The target is the Na+-translocating membrane potential-generating system MpsC domain-containing protein from Bacillota.

Target sequence: MKQRHPQARQKMSRIIDEIGAALFACGATEVSLRLKKEPEGLRLLVQSDYTAEHRPKLERLSKLLQPEIRDPALAETFWELAGADLAHDTSELALVGQILDGAHVAIEDAGVSMDLFVAR

Starting binder sequence: PSEEERNRIIRERLRPAIDEMVSEFFGGPGSRLRLPPEPGQPIRLTARYNPLTPEEAAEEGAEPTLDLLINIVAN

A model of the two together, with the target as the first chain:
């Protein structure tokens, strides 16, 4: 049986890569990530610094990760259509936001934290 | 190098390391994995997984559970 779309592990690996790169683009000097296996899926807890110059970019990133409408069936369709194309960089965070099943982002003066979830 | 070029270089160095760490986390019993920085490189990447004692977890700022903890530091 040949998989047409990545498993939750491969989704999470891509999410970690994209989140890390985006935070460094926001001026981060240290990014900490904790990946947890849960019975219903995978959770990623992120903490990072950022520079005030890049706060508007970080706020736009936060909105991309927390889309107003998230449809699990549509998210799986996007993943299947875009899976081979994840090397393209400018649309990747919008894709991440669509394939996440839960996302909370808190931007504070001292740093940013994220709680990202992908269901099995 | 521009900020955009620096960030692209960082991404290129992180991507394979992240893929390897996540693959090992799901693929078997854990060992602590530390990827030393290459000489002259702008990042240091540390990853560890395996059960931690409560004392070790407190020292590391991690929960005493089987988690993959990744810490990426840039110069």

All structures and binding outcomes described here are computed predictions, not measurements.

## Mutant 1: L66D

Predicted affinity increases with L66D. Neither leucine nor aspartate at this binder loop position holds a steady target contact, but the neighboring Asp67 gains a salt bridge to target Lys36, while a few packing contacts shift or drop out elsewhere. Extra negative charge may suit a loop running past the target's Arg34 and Lys36. This mutant becomes the template.

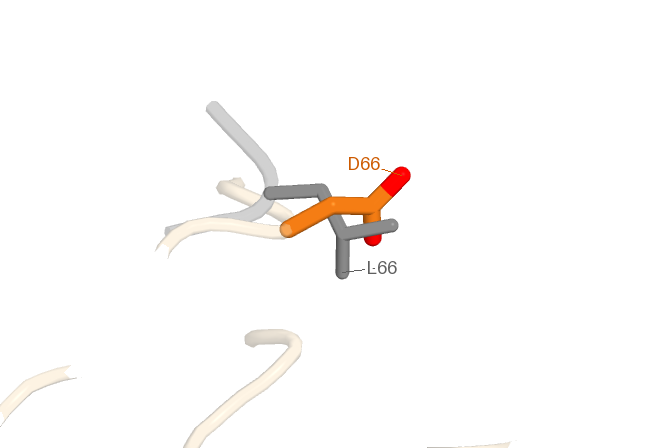
L66D, with the old side chain gray and the new one orange; target residues, blue in close-ups, are too distant to appear here. Here and below, any dashes link polar atoms that lie close in one sampled model; some don't hold up in repeat predictions, and the text doesn't count them.

## Mutant 2: I70R

With I70R, computed binding goes down sharply. Binder Ile70 lies in the third strand, where it makes backbone hydrogen bonds with target Leu33 and packs against its side chain. The arginine mutant cannot be placed reliably on the target, probably because a long, charged group is ill suited to this hydrophobic spot.

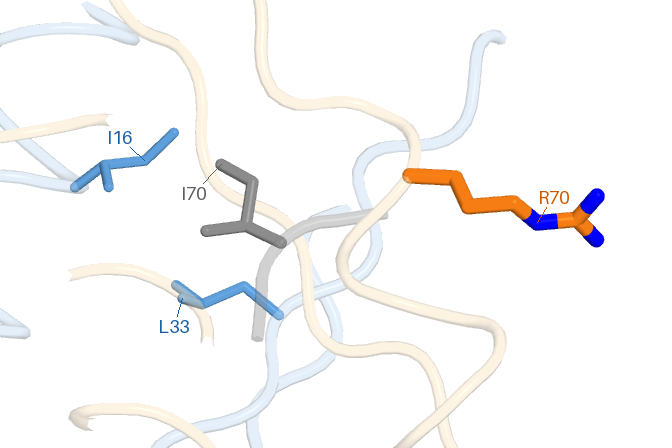
I70R overlaid on the template's pose, with target Ile16 and Leu33.

## Mutant 3: G28Q

G28Q leaves predicted affinity about the same. This binder loop position has no lasting contact with the target as either glycine or glutamine, so the added side chain appears to have little to act on. Gly28 stays.

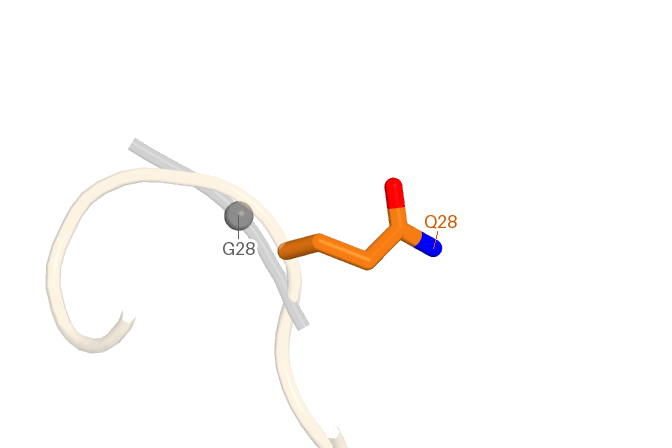
G28Q, with no target residue near enough to show.

## Mutant 4: L68R

The modelled interaction gets much weaker with L68R. Binder Leu68, also in the third strand, both pairs with the backbone of target Leu35 and packs against that residue. Arginine yields no dependable binding geometry, which suggests that charge is unwelcome at this nonpolar contact too.

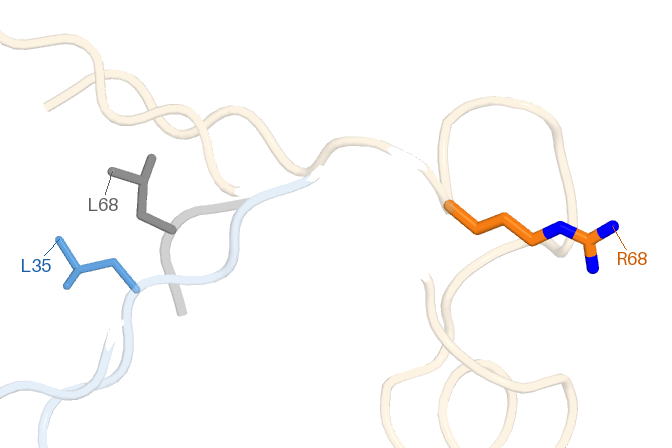
L68R superimposed on the template's pose, beside target Leu35.

## Mutant 5: L68M

Computed binding is essentially unchanged by L68M. Methionine keeps the backbone pairing with target Leu35, although the steady side-chain packing disappears. A flexible, uncharged chain of roughly leucine's size seems acceptable here, but it brings no advantage and the template keeps Leu68.

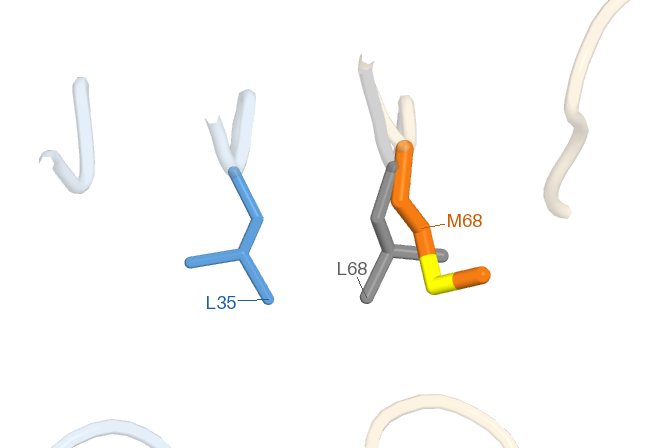
L68M next to target Leu35.

## Mutant 6: Y49F

Predicted affinity is higher with Y49F. The replacement removes a hydroxyl from the binder's second strand, where neither ring touches the target consistently. The only interface change is a lost hydrogen bond from binder Asn7 to the backbone of target Phe24, so the contacts do not explain the gain. Phe49 joins Asp66 in the template.

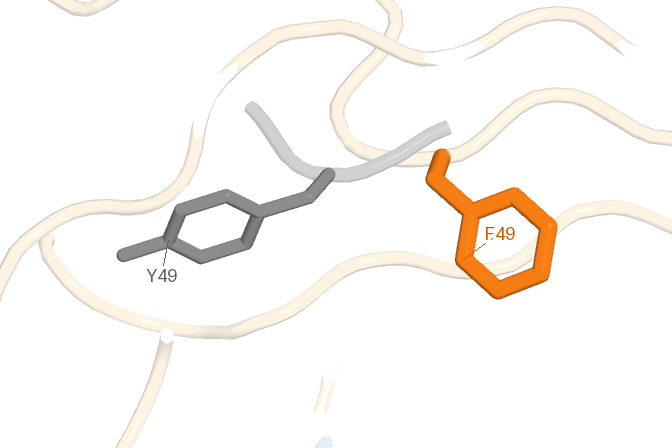
Y49F, with the earlier binder overlaid on the new pose and no target residue in range.

## Mutant 7: L14Y

L14Y brings a large decrease in predicted affinity. Leu14, in the binder's first helix, only grazes target Phe24. Tyrosine packs against target Gly20 and Phe24 and hydrogen bonds to the backbone of Asp17 and Ala21. More contacts need not mean a better fit: the ring may crowd the two helices, and its hydroxyl may be costly to bury.

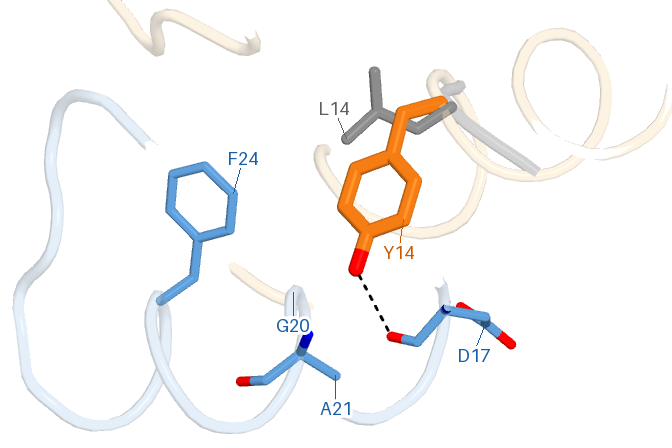
L14Y with target Asp17, Gly20, Ala21 and Phe24.

## Mutant 8: F25Y

Computed binding goes down with F25Y. Phe25, near the end of the same binder helix, rests against target Leu35, Lys36 and Lys37. Tyrosine keeps the backbone-mediated hydrogen bond to Lys37 and adds one to the backbone of Leu35, but stops packing on Lys36. The new bond probably does not repay the cost of taking a hydroxyl out of water.

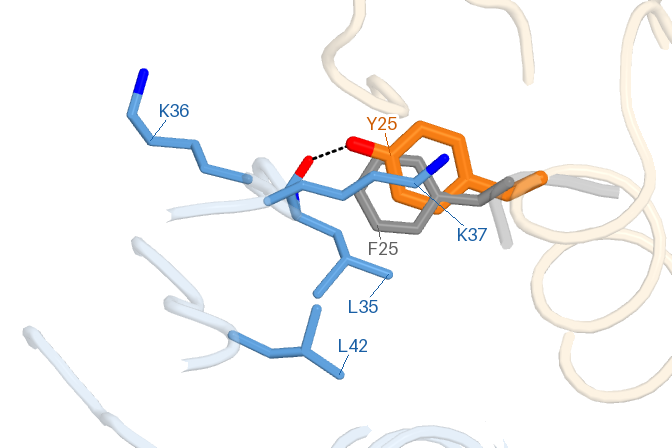
F25Y among target Leu35, Lys36, Lys37 and Leu42.

## Mutant 9: L68I

With L68I, predicted affinity is far lower. The backbone pairing with target Leu35 survives and the side-chain packing goes. Methionine lost that packing without penalty, so this alone cannot be the reason. Isoleucine branches right next to the backbone, unlike leucine or methionine, and that shape may fit poorly.

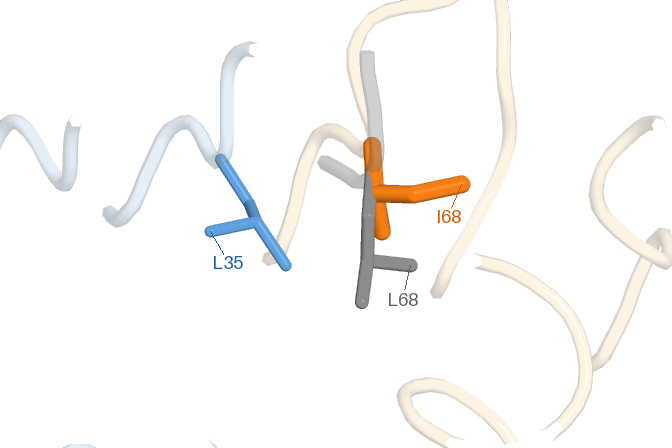
L68I alongside target Leu35.

## Mutant 10: I18M

The modelled interaction gets weaker with I18M. Both side chains reach from the binder helix to target Ile16, while binder Arg11 loses its packing on target Asp17 and moves away from the like-charged Arg14. These changes give no clear explanation, though compact isoleucine may fill the space better than flexible methionine.

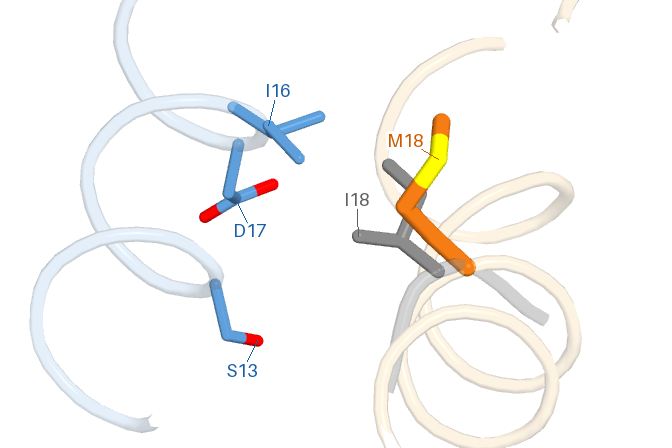
I18M facing target Ser13, Ile16 and Asp17.

## Mutant 11: P29R

Computed binding goes up with P29R. Neither residue makes a steady target contact from this binder loop. Elsewhere, binder Phe25 gains packing on target Leu42, and binder Asn7 recovers its hydrogen bond to the backbone of target Phe24. Removing proline's constraint might let the nearby helix end settle differently. Arg29 is carried into the template.

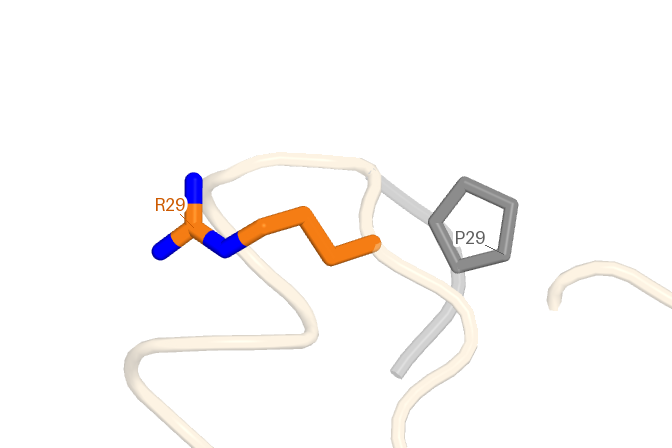
P29R, with no target residue close enough to draw.

## Mutant 12: I72G

Predicted affinity decreases with I72G. Glycine preserves the third strand's backbone pairing with target Val31 but has no side chain to replace isoleucine's packing on Phe24. Binder Asn7 also loses its contacts with that ring. An uncovered hydrophobic patch and a floppier strand are both plausible causes.

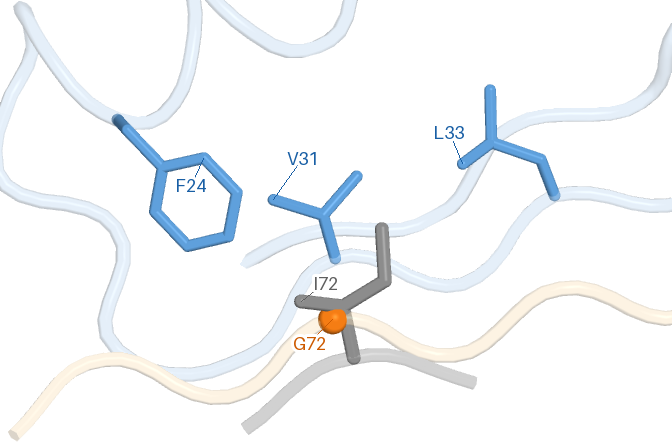
I72G with target Phe24, Val31 and Leu33.

## Mutant 13: L68Y

L68Y makes the modelled interaction much weaker. Tyrosine retains only the backbone pairing with target Leu35. Nearby, binder Asp67 loses its salt bridge to target Lys36 and binder Ile70 no longer packs on target Ile16. The bulky ring seems to disturb the strand on both sides.

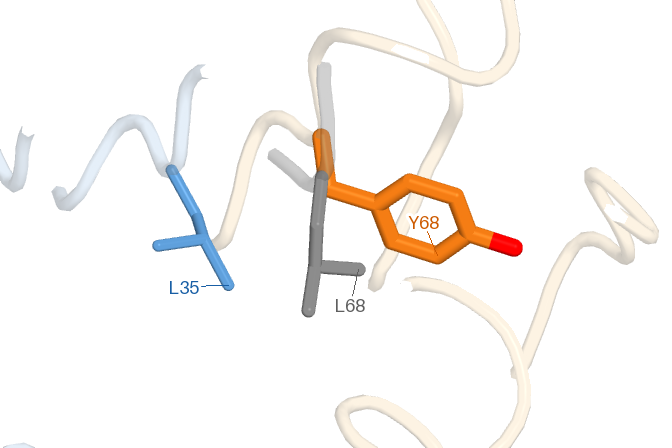
L68Y beside target Leu35.

## Mutant 14: R15K

Predicted affinity holds about level with R15K. Arg15 on the binder helix forms a salt bridge with target Asp17, whereas lysine finds no stable partner. That bridge apparently contributes little, at least while the positive charge remains. The template keeps arginine.

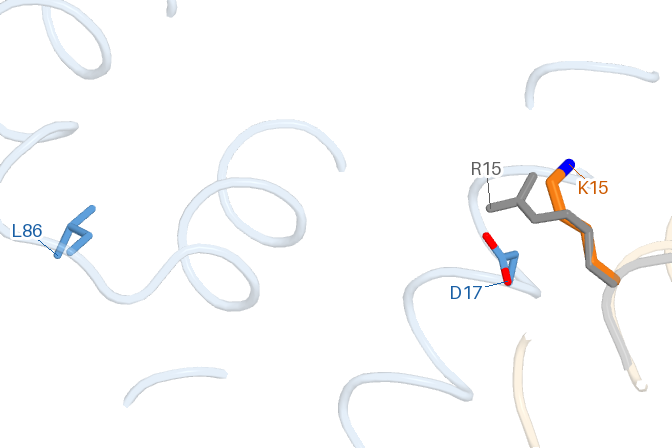
R15K with target Asp17 and Leu86.

## Mutant 15: L68F

With L68F, computed binding goes down steeply. As with tyrosine, the backbone pairing with target Leu35 persists, the side-chain packing on it vanishes, and binder Ile70 loses target Ile16. Phenylalanine has no hydroxyl, so the ring itself is the likely problem in both mutants.

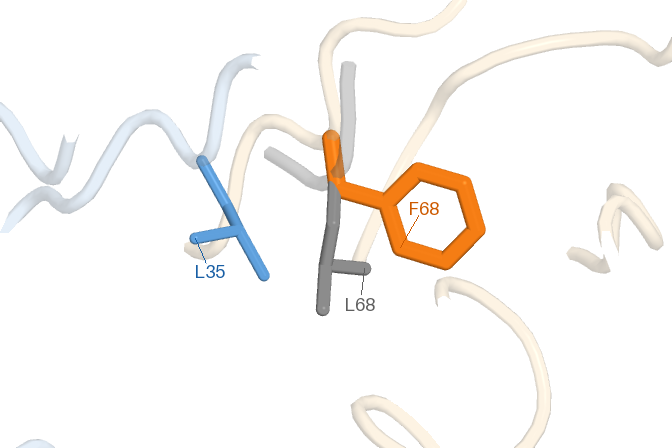
L68F next to target Leu35.

## Mutant 16: D19W

D19W makes no appreciable difference to the modelled interaction. Asp19 on the binder helix only brushes target Ser13, while tryptophan lies across Arg9, Gln10 and Ser13. Covering these polar residues with a large ring apparently earns little, and the replacement is not adopted.

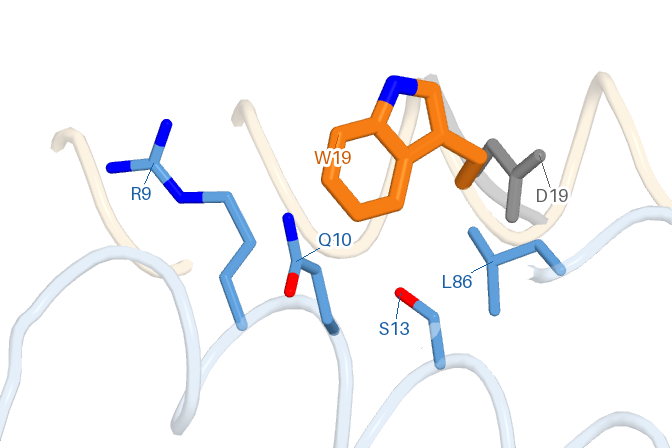
D19W with target Arg9, Gln10, Ser13 and Leu86.

## Mutant 17: D19A

Computed binding also stays about the same with D19A. Alanine, like aspartate, has only marginal contact with target Ser13. With acidic, large and small side chains all performing alike, binder position 19 looks permissive. Asp19 remains.

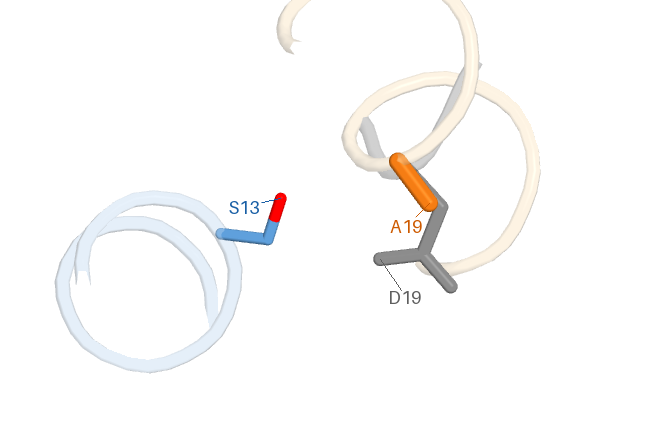
D19A near target Ser13.

## Mutant 18: E3T

E3T has little effect on predicted affinity. Glu3, at the start of the binder helix, hydrogen bonds to target His54, and the shorter threonine does not. This peripheral bond seems dispensable, perhaps because water can readily substitute for it. The template is unchanged.

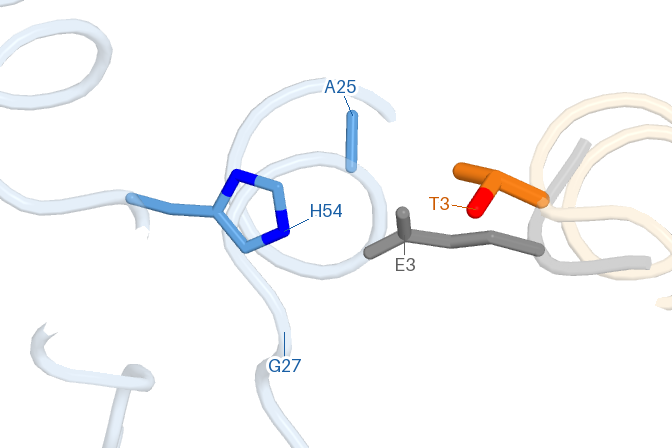
E3T with target Ala25, Gly27 and His54.

## What the predictions favor

The best design combines L66D, Y49F and P29R. Its predicted affinity is much higher than that of the starting binder, and its interface is modelled with confidence.

Final binder sequence: PSEEERNRIIRERLRPAIDEMVSEFFGGRGSRLRLPPEPGQPIRLTARFNPLTPEEAAEEGAEPTDDLLINIVAN

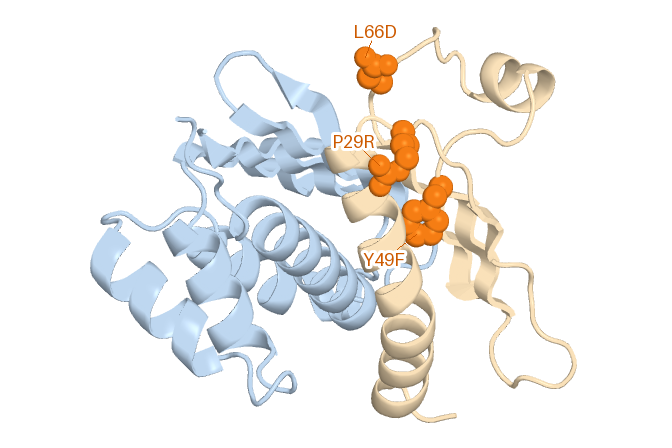
The final complex, with the target pale blue, the binder pale orange and the side chains that differ from the start as orange spheres.

None of the three retained replacements contacts the target steadily, so their benefit is presumably indirect. The interface itself rests on a strand and a helix. Binder residues 68, 70, 72 and 74 pair with the backbone of target Leu35, Leu33, Val31 and Thr29. The predictions favor leucine or methionine at 68, with isoleucine at 70 against target Ile16 and Leu33 and at 72 against Phe24. Beside them, an acidic loop lets binder Asp67 form salt bridges with target Arg34 and Lys36.

On the binder helix, the models prefer leucine to tyrosine at 14, isoleucine to methionine at 18, and phenylalanine to tyrosine at 25. Binder Ile10 and Phe26 add hydrophobic packing and Arg11 pairs with target Asp17 and Glu18, though none of these was varied. Positions 3, 15, 19 and 28 tolerate the replacements tried.

For predicted binding, the things to avoid are arginine at 68 or 70, isoleucine or aromatic rings at 68, glycine at 72, and tyrosine at 14 or 25, even where it adds hydrogen bonds. This target appears to reward an intact strand pairing and nonpolar side chains of the right shape more than additional contacts.